Designing a minibinder for a Spirochaetota HMA domain

An arginine on a target helix, met by both aromatic and acidic binder side chains, is the most distinctive residue of this site. The target is an HMA domain-containing protein from an unclassified Spirochaetota, and the 87-residue binder faces it with helices 2 and 3. All structures and binding effects here are computed estimates, untested by experiment.

Target: MGHCSGCDGNCSGESCDTHSHGDCGGCEDITLTIKNFSQEAGRASLKMLSRFTAVKKSRLSGNKLLFKLASPSEITRIKSFLKDKGIQLV

Starting binder: SWQEAEQEKKLQELIEEQKAKFKKLKEKIQKGGVDEDEFADSNDDFKDKVAKKGISDKVFEKNYDAVEPELDEVLKAIEEKKAAASS

Folding the sequences together gives this model.
Amino acid sequence: MGHCSGCDGNCSGESCDTHSHGDCGGCEDITLTIKNFSQEAGRASLKMLSRFTAVKKSRLSGNKLLFKLASPSEITRIKSFLKDKGIQLV
Amino acid sequence: SWQEAEQEKKLQELIEEQKAKFKKLKEKIQKGGVDEDEFADSNDDFKDKVAKKGISDKVFEKNYDAVEPELDEVLKAIEEKKAAASS
Repeated sequence: MGHCSGCDGNCSGESCDTHSHGDCGGCEDITLTIKNFSQEAGRASLKMLSRFTAVKKSRLSGNKLLFKLASPSEITRIKSFLKDKGIQLV
Repeated sequence: SWQEAEQEKKLQELIEEQKAKFKKLKEKIQKGGVDEDEFADSNDDFKDKVAKKGISDKVFEKNYDAVEPELDEVLKAIEEKKAAASS
């Protein structure tokens, strides 16, 4: 019978390594200012941020959109998404 | 694919749970019992649960639209309370 278990192509294994998306030890605090702010723009911006798993603690303060970002490289994609949806950023 | 469909099945369960949480949160906000921080915490907890179930970011983002109606209602309730508080 021997050692048939040596040829193991289990590289399709789902990563059980869950990055703690709530672990913000390395998160950046981001502030984006909404130009020509309206309540509709603020609400839409929060809704758009809510789908990004790298975004935590999203909220509005006046005309400012505040959140923590666990993956700094995502900021370009997030800003582009907001602008594409009509959100004016300073 | 069968793996994506299995992840979507698990995600649907979490979506239904989160929809119920958003509905309750909307009611609490309308009664003045909680605030915008509670919304942020609830959504962050949802993301954490999804990640713990091994659901990929791609599957999550693809299916996020399912909770948007309830999410939108929570955000409207916050907006209305802020407007009422500022007289």

Replacements are always in the binder. Each candidate is built on and compared with the incumbent, the best design so far.

Problem: Is E16A+D57Q predicted to bind more strongly? E16, in helix 1, lies off the interface, while D57, in helix 3, hydrogen-bonds to target T53.

Solution: No, it appears comparable, and the incumbent stays. Q57 keeps that bond and adds others to the backbone of target R51 and T53, perhaps offset by contacts lost elsewhere.

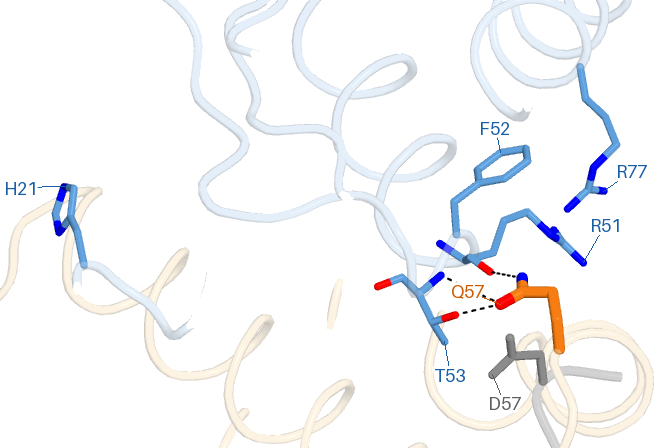
D57Q near target R51 and T53, with the old side chain gray, the new one orange and target residues blue. Only one of the repeated predictions is pictured each time, with dashes for its possible hydrogen bonds; the text counts only contacts that most of the models share.

Problem: Gain, loss or no change from E36K+E61F+L75A? E36, in helix 2, contacts target R59 and L60. In helix 3, E61 pairs with target R77, and L75 rests against target R43, L46 and K47.

Solution: A predicted loss. F61 finds target F52 and F81 but gives up the salt bridge, K36 only grazes the target, and A75 keeps only target R43. Any of these could contribute.

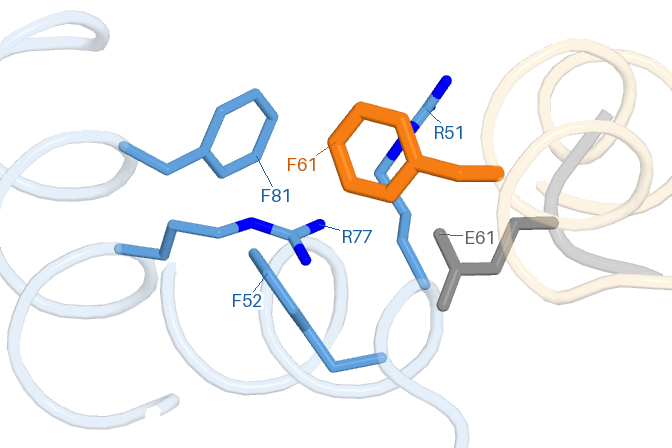
E61F with target R51, F52, R77 and F81.

Problem: Does A40D+D41L+L75E weaken or strengthen binding? In helix 2, A40 touches target K57 and D41 pairs with it. L75 covers target R43, L46 and K47.

Solution: It weakens predicted binding, and the binder shifts. D40 and L41 make little contact, while E75 trades its packing for a salt bridge to target K47. Both replacements of L75 suggest that its hydrophobic bulk is useful.

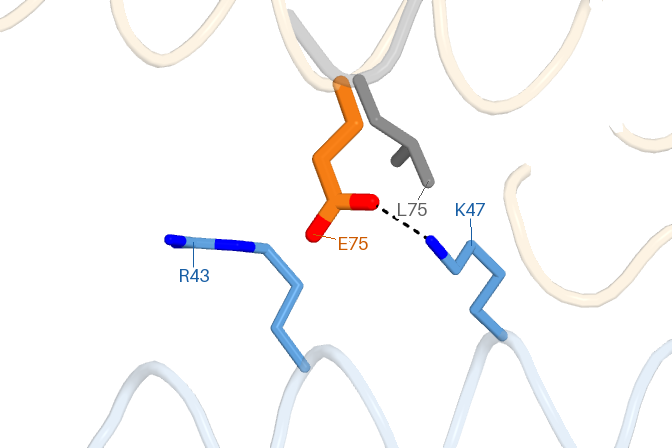
L75E near target R43 and K47, with the old binder laid onto the new pose.

Problem: Is K52A+Y64F+A66L enhancing, neutral or detrimental? Y64, in helix 3, lies against target S50 and R51. K52 only brushes target T18, and A66 has no lasting contact.

Solution: Enhancing in the model, so this becomes the incumbent. F64 keeps the same partners, and neither A52 nor L66 engages the target. Shedding a hydroxyl may suit a packed position, but the credit cannot be separated.

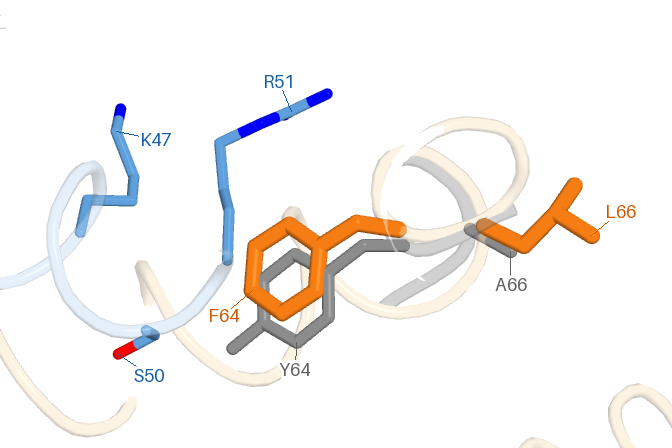
Y64F and A66L with target K47, S50 and R51.

Problem: Is K47I+F64M+E68R predicted to bind more strongly? Binder K47, in helix 2, hydrogen-bonds to the backbone of target L49, F52 and V55. F64 meets target S50 and R51, and E68 pairs with target K47.

Solution: No, it appears far weaker, with no reliable placement on the target. Isoleucine cannot supply lysine's bonds to backbone carbonyls, and R68 would face a like charge. Both are plausible causes.

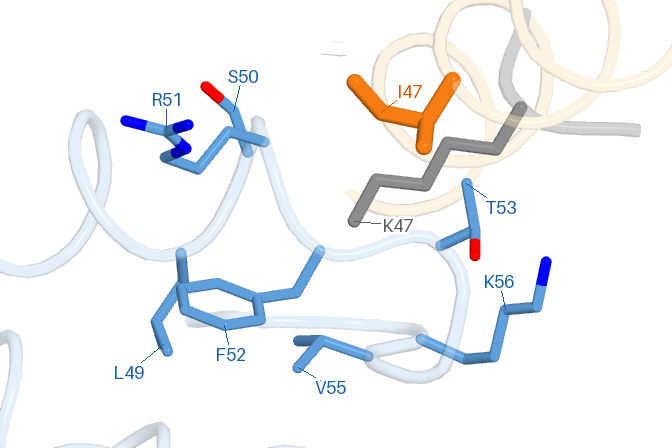
K47I with target L49, F52 and V55.

Problem: Gain, loss or no change from E36D+F60M+F64M? E36 now just skims target L46 and L60. F60, in helix 3, packs against target R51 and T53, and F64 against target S50 and R51.

Solution: A computed loss. D36 remains peripheral, M60 lets go of target T53, and M64 keeps its partners. Flat rings probably support the target arginine better than flexible methionines do.

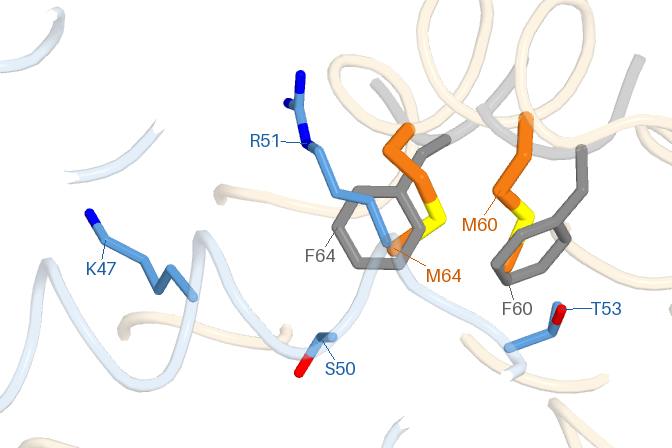
F60M and F64M with target S50, R51 and T53.

Problem: Does L71F+E79N weaken or strengthen binding? In helix 3, L71 touches target K47, while E79 touches target Q39 and pairs with target R43.

Solution: It greatly weakens predicted binding. F71 reaches target L46 and S50 as well, but binder N43 loses its hydrogen bond to that serine, and N79 forms no salt bridge. Crowding, lost charge or both may be responsible.

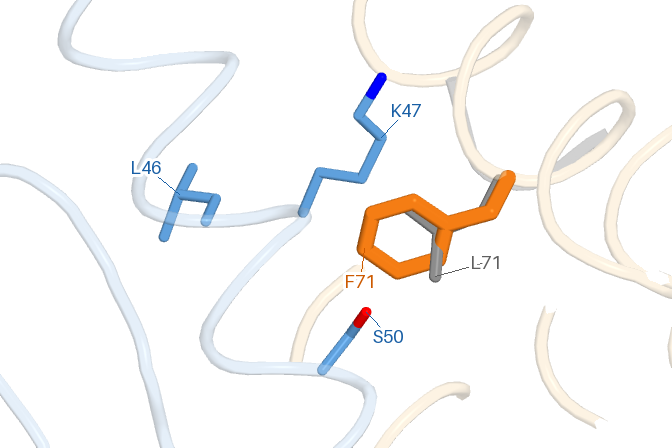
L71F with target L46, K47 and S50.

Problem: How does F39Y+E61R+E68Q classify: enhancing, neutral or detrimental? F39, in helix 2, grazes target S50. E61 and E68 pair with target R77 and K47, respectively.

Solution: Detrimental, by prediction. Y39 makes only glancing contacts, Q68 packs without a salt bridge, and R61 sits near the like charge of target R77. This basic surface probably prefers the acids.

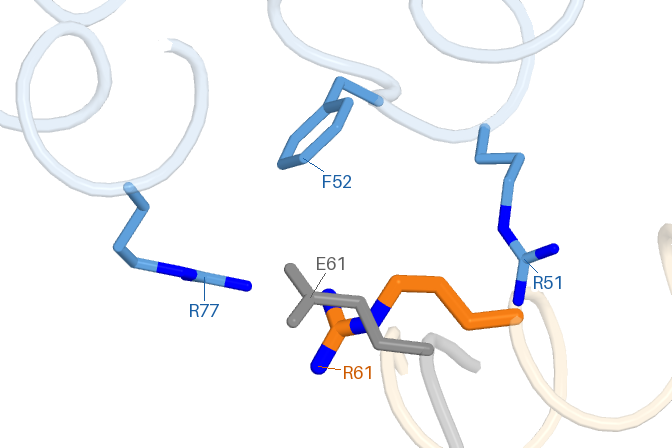
E61R with target R51, F52 and R77.

Problem: Is E36Q+D48N+K76A predicted to bind more strongly? E36 skims target L46 and L60, D48 in helix 2 pairs with target K56, and K76 in helix 3 leans on target R43.

Solution: No, it appears comparable, and the incumbent stays. Q36 contacts target R59 and the L60 backbone, N48 hydrogen-bonds to target K56, and A76 mostly withdraws. Small gains and losses may cancel.

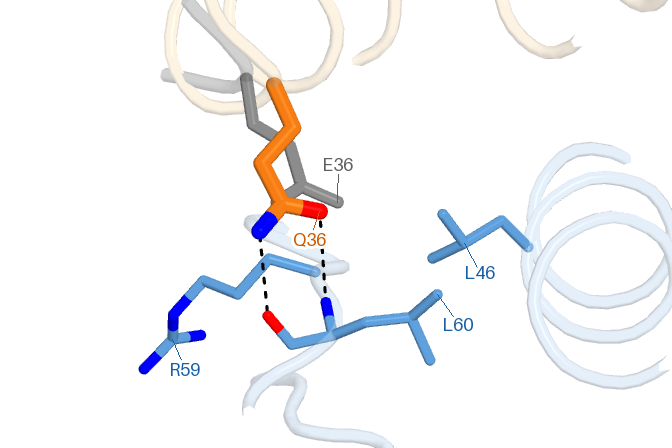
E36Q with target L46, R59 and L60.

Problem: Gain, loss or no change from V34A+E36H+A51R? Loop residue V34 and helix 2 residue A51 have no steady partner, and E36 lightly touches target L46 and L60.

Solution: A large predicted gain, giving a new incumbent. H36 hydrogen-bonds to the backbone of target S58 and lies against target R59. Binder R51 packs against and hydrogen-bonds to target T53, while A34 stays clear. The two new contacts plausibly help, though neither is tested alone.

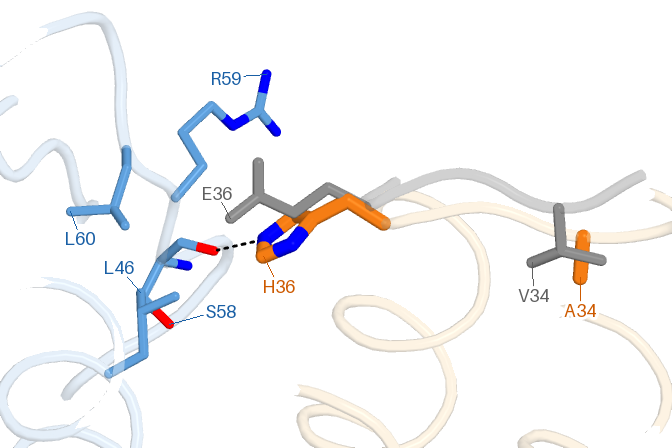
E36H and V34A with target S58, R59 and L60.

Problem: Does W2P+A40E weaken or strengthen binding? W2, in helix 1, is off the interface, and A40 only brushes target S58.

Solution: It strengthens modeled binding and becomes the incumbent. P2 makes no lasting contact, but E40 lies along target K57 and pairs with target R59, as binder D37 now does too. Glutamate may offer reach that the earlier aspartate lacked.

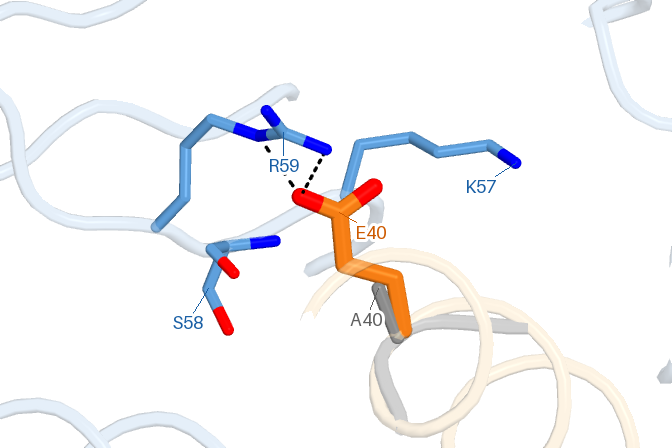
A40E with target K57, S58 and R59, with the old binder laid onto the new pose.

Problem: Is S42A+F64Y enhancing, neutral or detrimental? S42, in helix 2, has no steady partner, and F64 rests on target S50 and R51.

Solution: Detrimental in the model. Y64 keeps both partners and A42 gains none, but binder R51 stops packing against target T53. The result fits a preference for phenylalanine, although S42A could contribute.

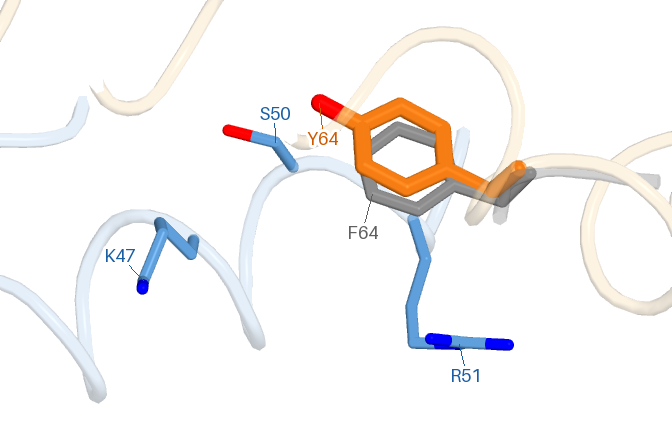
F64Y with target K47, S50 and R51.

Problem: Is E40K+L71I predicted to bind more strongly? E40 touches target K57 and pairs with target R59, and L71 touches target K47.

Solution: No, it appears weaker. K40 and I71 keep the packing, but target R59 loses its salt bridges to both positions 37 and 40 of the binder. Charge reversal is the likelier cause.

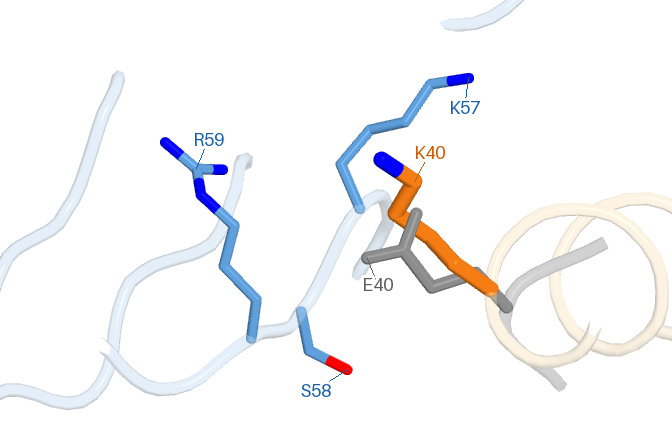
E40K with target K57, S58 and R59.

Problem: Gain, loss or no change from D44G+D72E+E79R? D44, in helix 2, packs against target K56 and bonds to both backbone and side chain of target K57. In helix 3, D72 pairs with target R43 and K47, and E79 with target R43.

Solution: A large computed loss. G44 keeps almost nothing, E72 retains only target K47, and R79 touches target Q39. Target R43 loses both acidic partners, which probably matters, and glycine may also loosen helix 2.

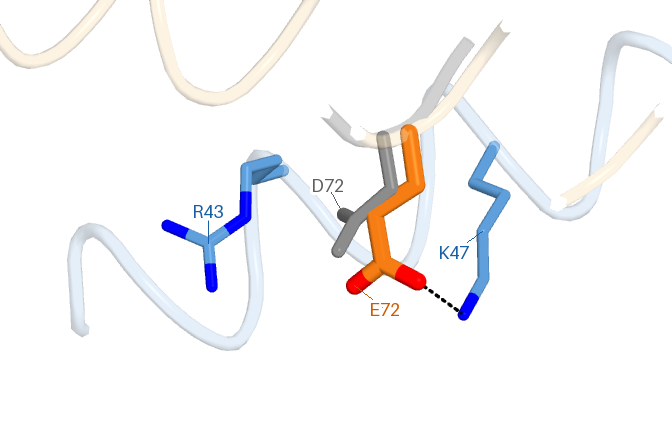
D72E with target R43 and K47.

Problem: Does E40K+N43Q weaken or strengthen binding? E40 pairs with target R59, and N43, in helix 2, hydrogen-bonds to target S50.

Solution: It greatly weakens predicted binding. K40 sits close to target R59, presumably repelling it, and D37 again loses its salt bridge. Q43 keeps its hydrogen bond and adds packing, so the contacts do not fully explain the size of the drop.

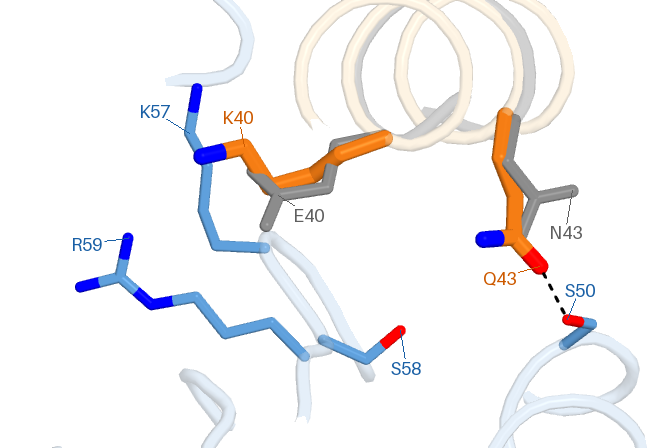
E40K and N43Q with target S50, K57 and R59.

Problem: How does E40L+S42A+F64Y classify: enhancing, neutral or detrimental? E40 engages target K57 and R59, S42 has no steady partner, and F64 meets target S50 and R51.

Solution: Strongly detrimental, by prediction. L40 and Y64 keep their neighbors, but both salt bridges to target R59 disappear, as does the hydrogen bond from H36. Since S42A+F64Y alone costs less, packing at position 40 seems a poor substitute for charge.

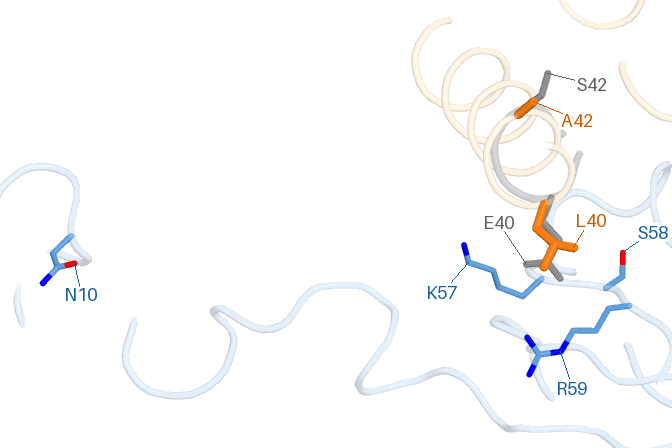
E40L and S42A with target K57, S58 and R59.

Problem: Is D37R+D41Y+K76R predicted to bind more strongly? In helix 2, D37 pairs with target R59 and D41 with target K57. K76 leans on target R43 despite their like charges.

Solution: No, it appears comparable, and the incumbent stays. R76 behaves like the lysine, R37 and Y41 disengage, and even E40 loses its salt bridge. Binder R51 gains a hydrogen bond to target T53, but the contacts do not explain such tolerance, so salt bridges to target R59 cannot be the whole story.

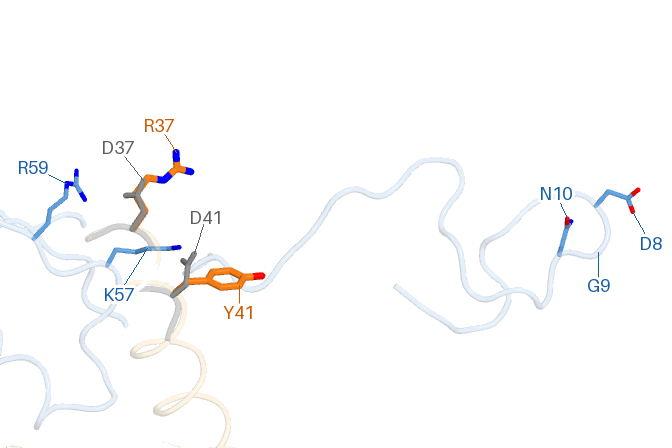
D41Y and D37R with target K57 and R59.

The best design overall carries W2P+V34A+E36H+A40E+A51R+K52A+Y64F+A66L. It is predicted to bind far better than the start, with a confidently modeled interface.

Final binder: SPQEAEQEKKLQELIEEQKAKFKKLKEKIQKGGADHDEFEDSNDDFKDKVRAKGISDKVFEKNFDLVEPELDEVLKAIEEKKAAASS

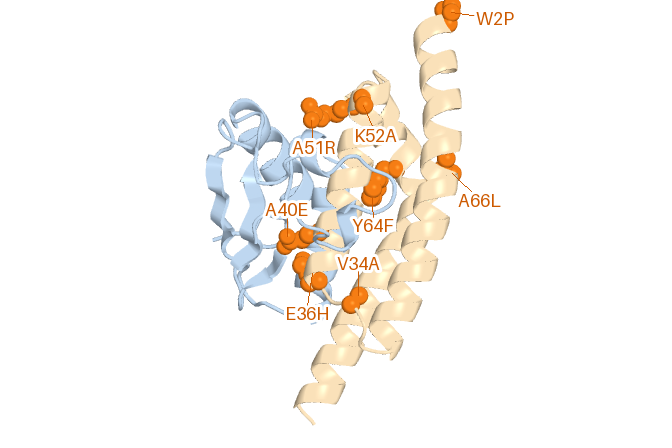
The final complex, with the target pale blue, the binder pale orange and side chains that differ from the start as orange spheres.

The predictions favor a binder that meets this basic surface with well-placed acids: E40 by target K57 and R59, D44 by target K56 and K57, E61 by target R77, and E68, D72 and E79 along target K47 and R43. They favor phenylalanines at 60 and 64 against target R51, and leucines at 71 and 75 against the same target helix. Binder K47 bonds to the target backbone, H36 meets target S58 and R59, N43 meets target S50, and binder R51 reaches target T53.

Binder positions 37, 41, 48, 57 and 76 appear more forgiving. The predictions argue against positive charge at 40, 61, 68 or 79, leucine at 40, methionines in place of the rings, and a small or charged residue at 75, although most of this evidence comes from combined replacements.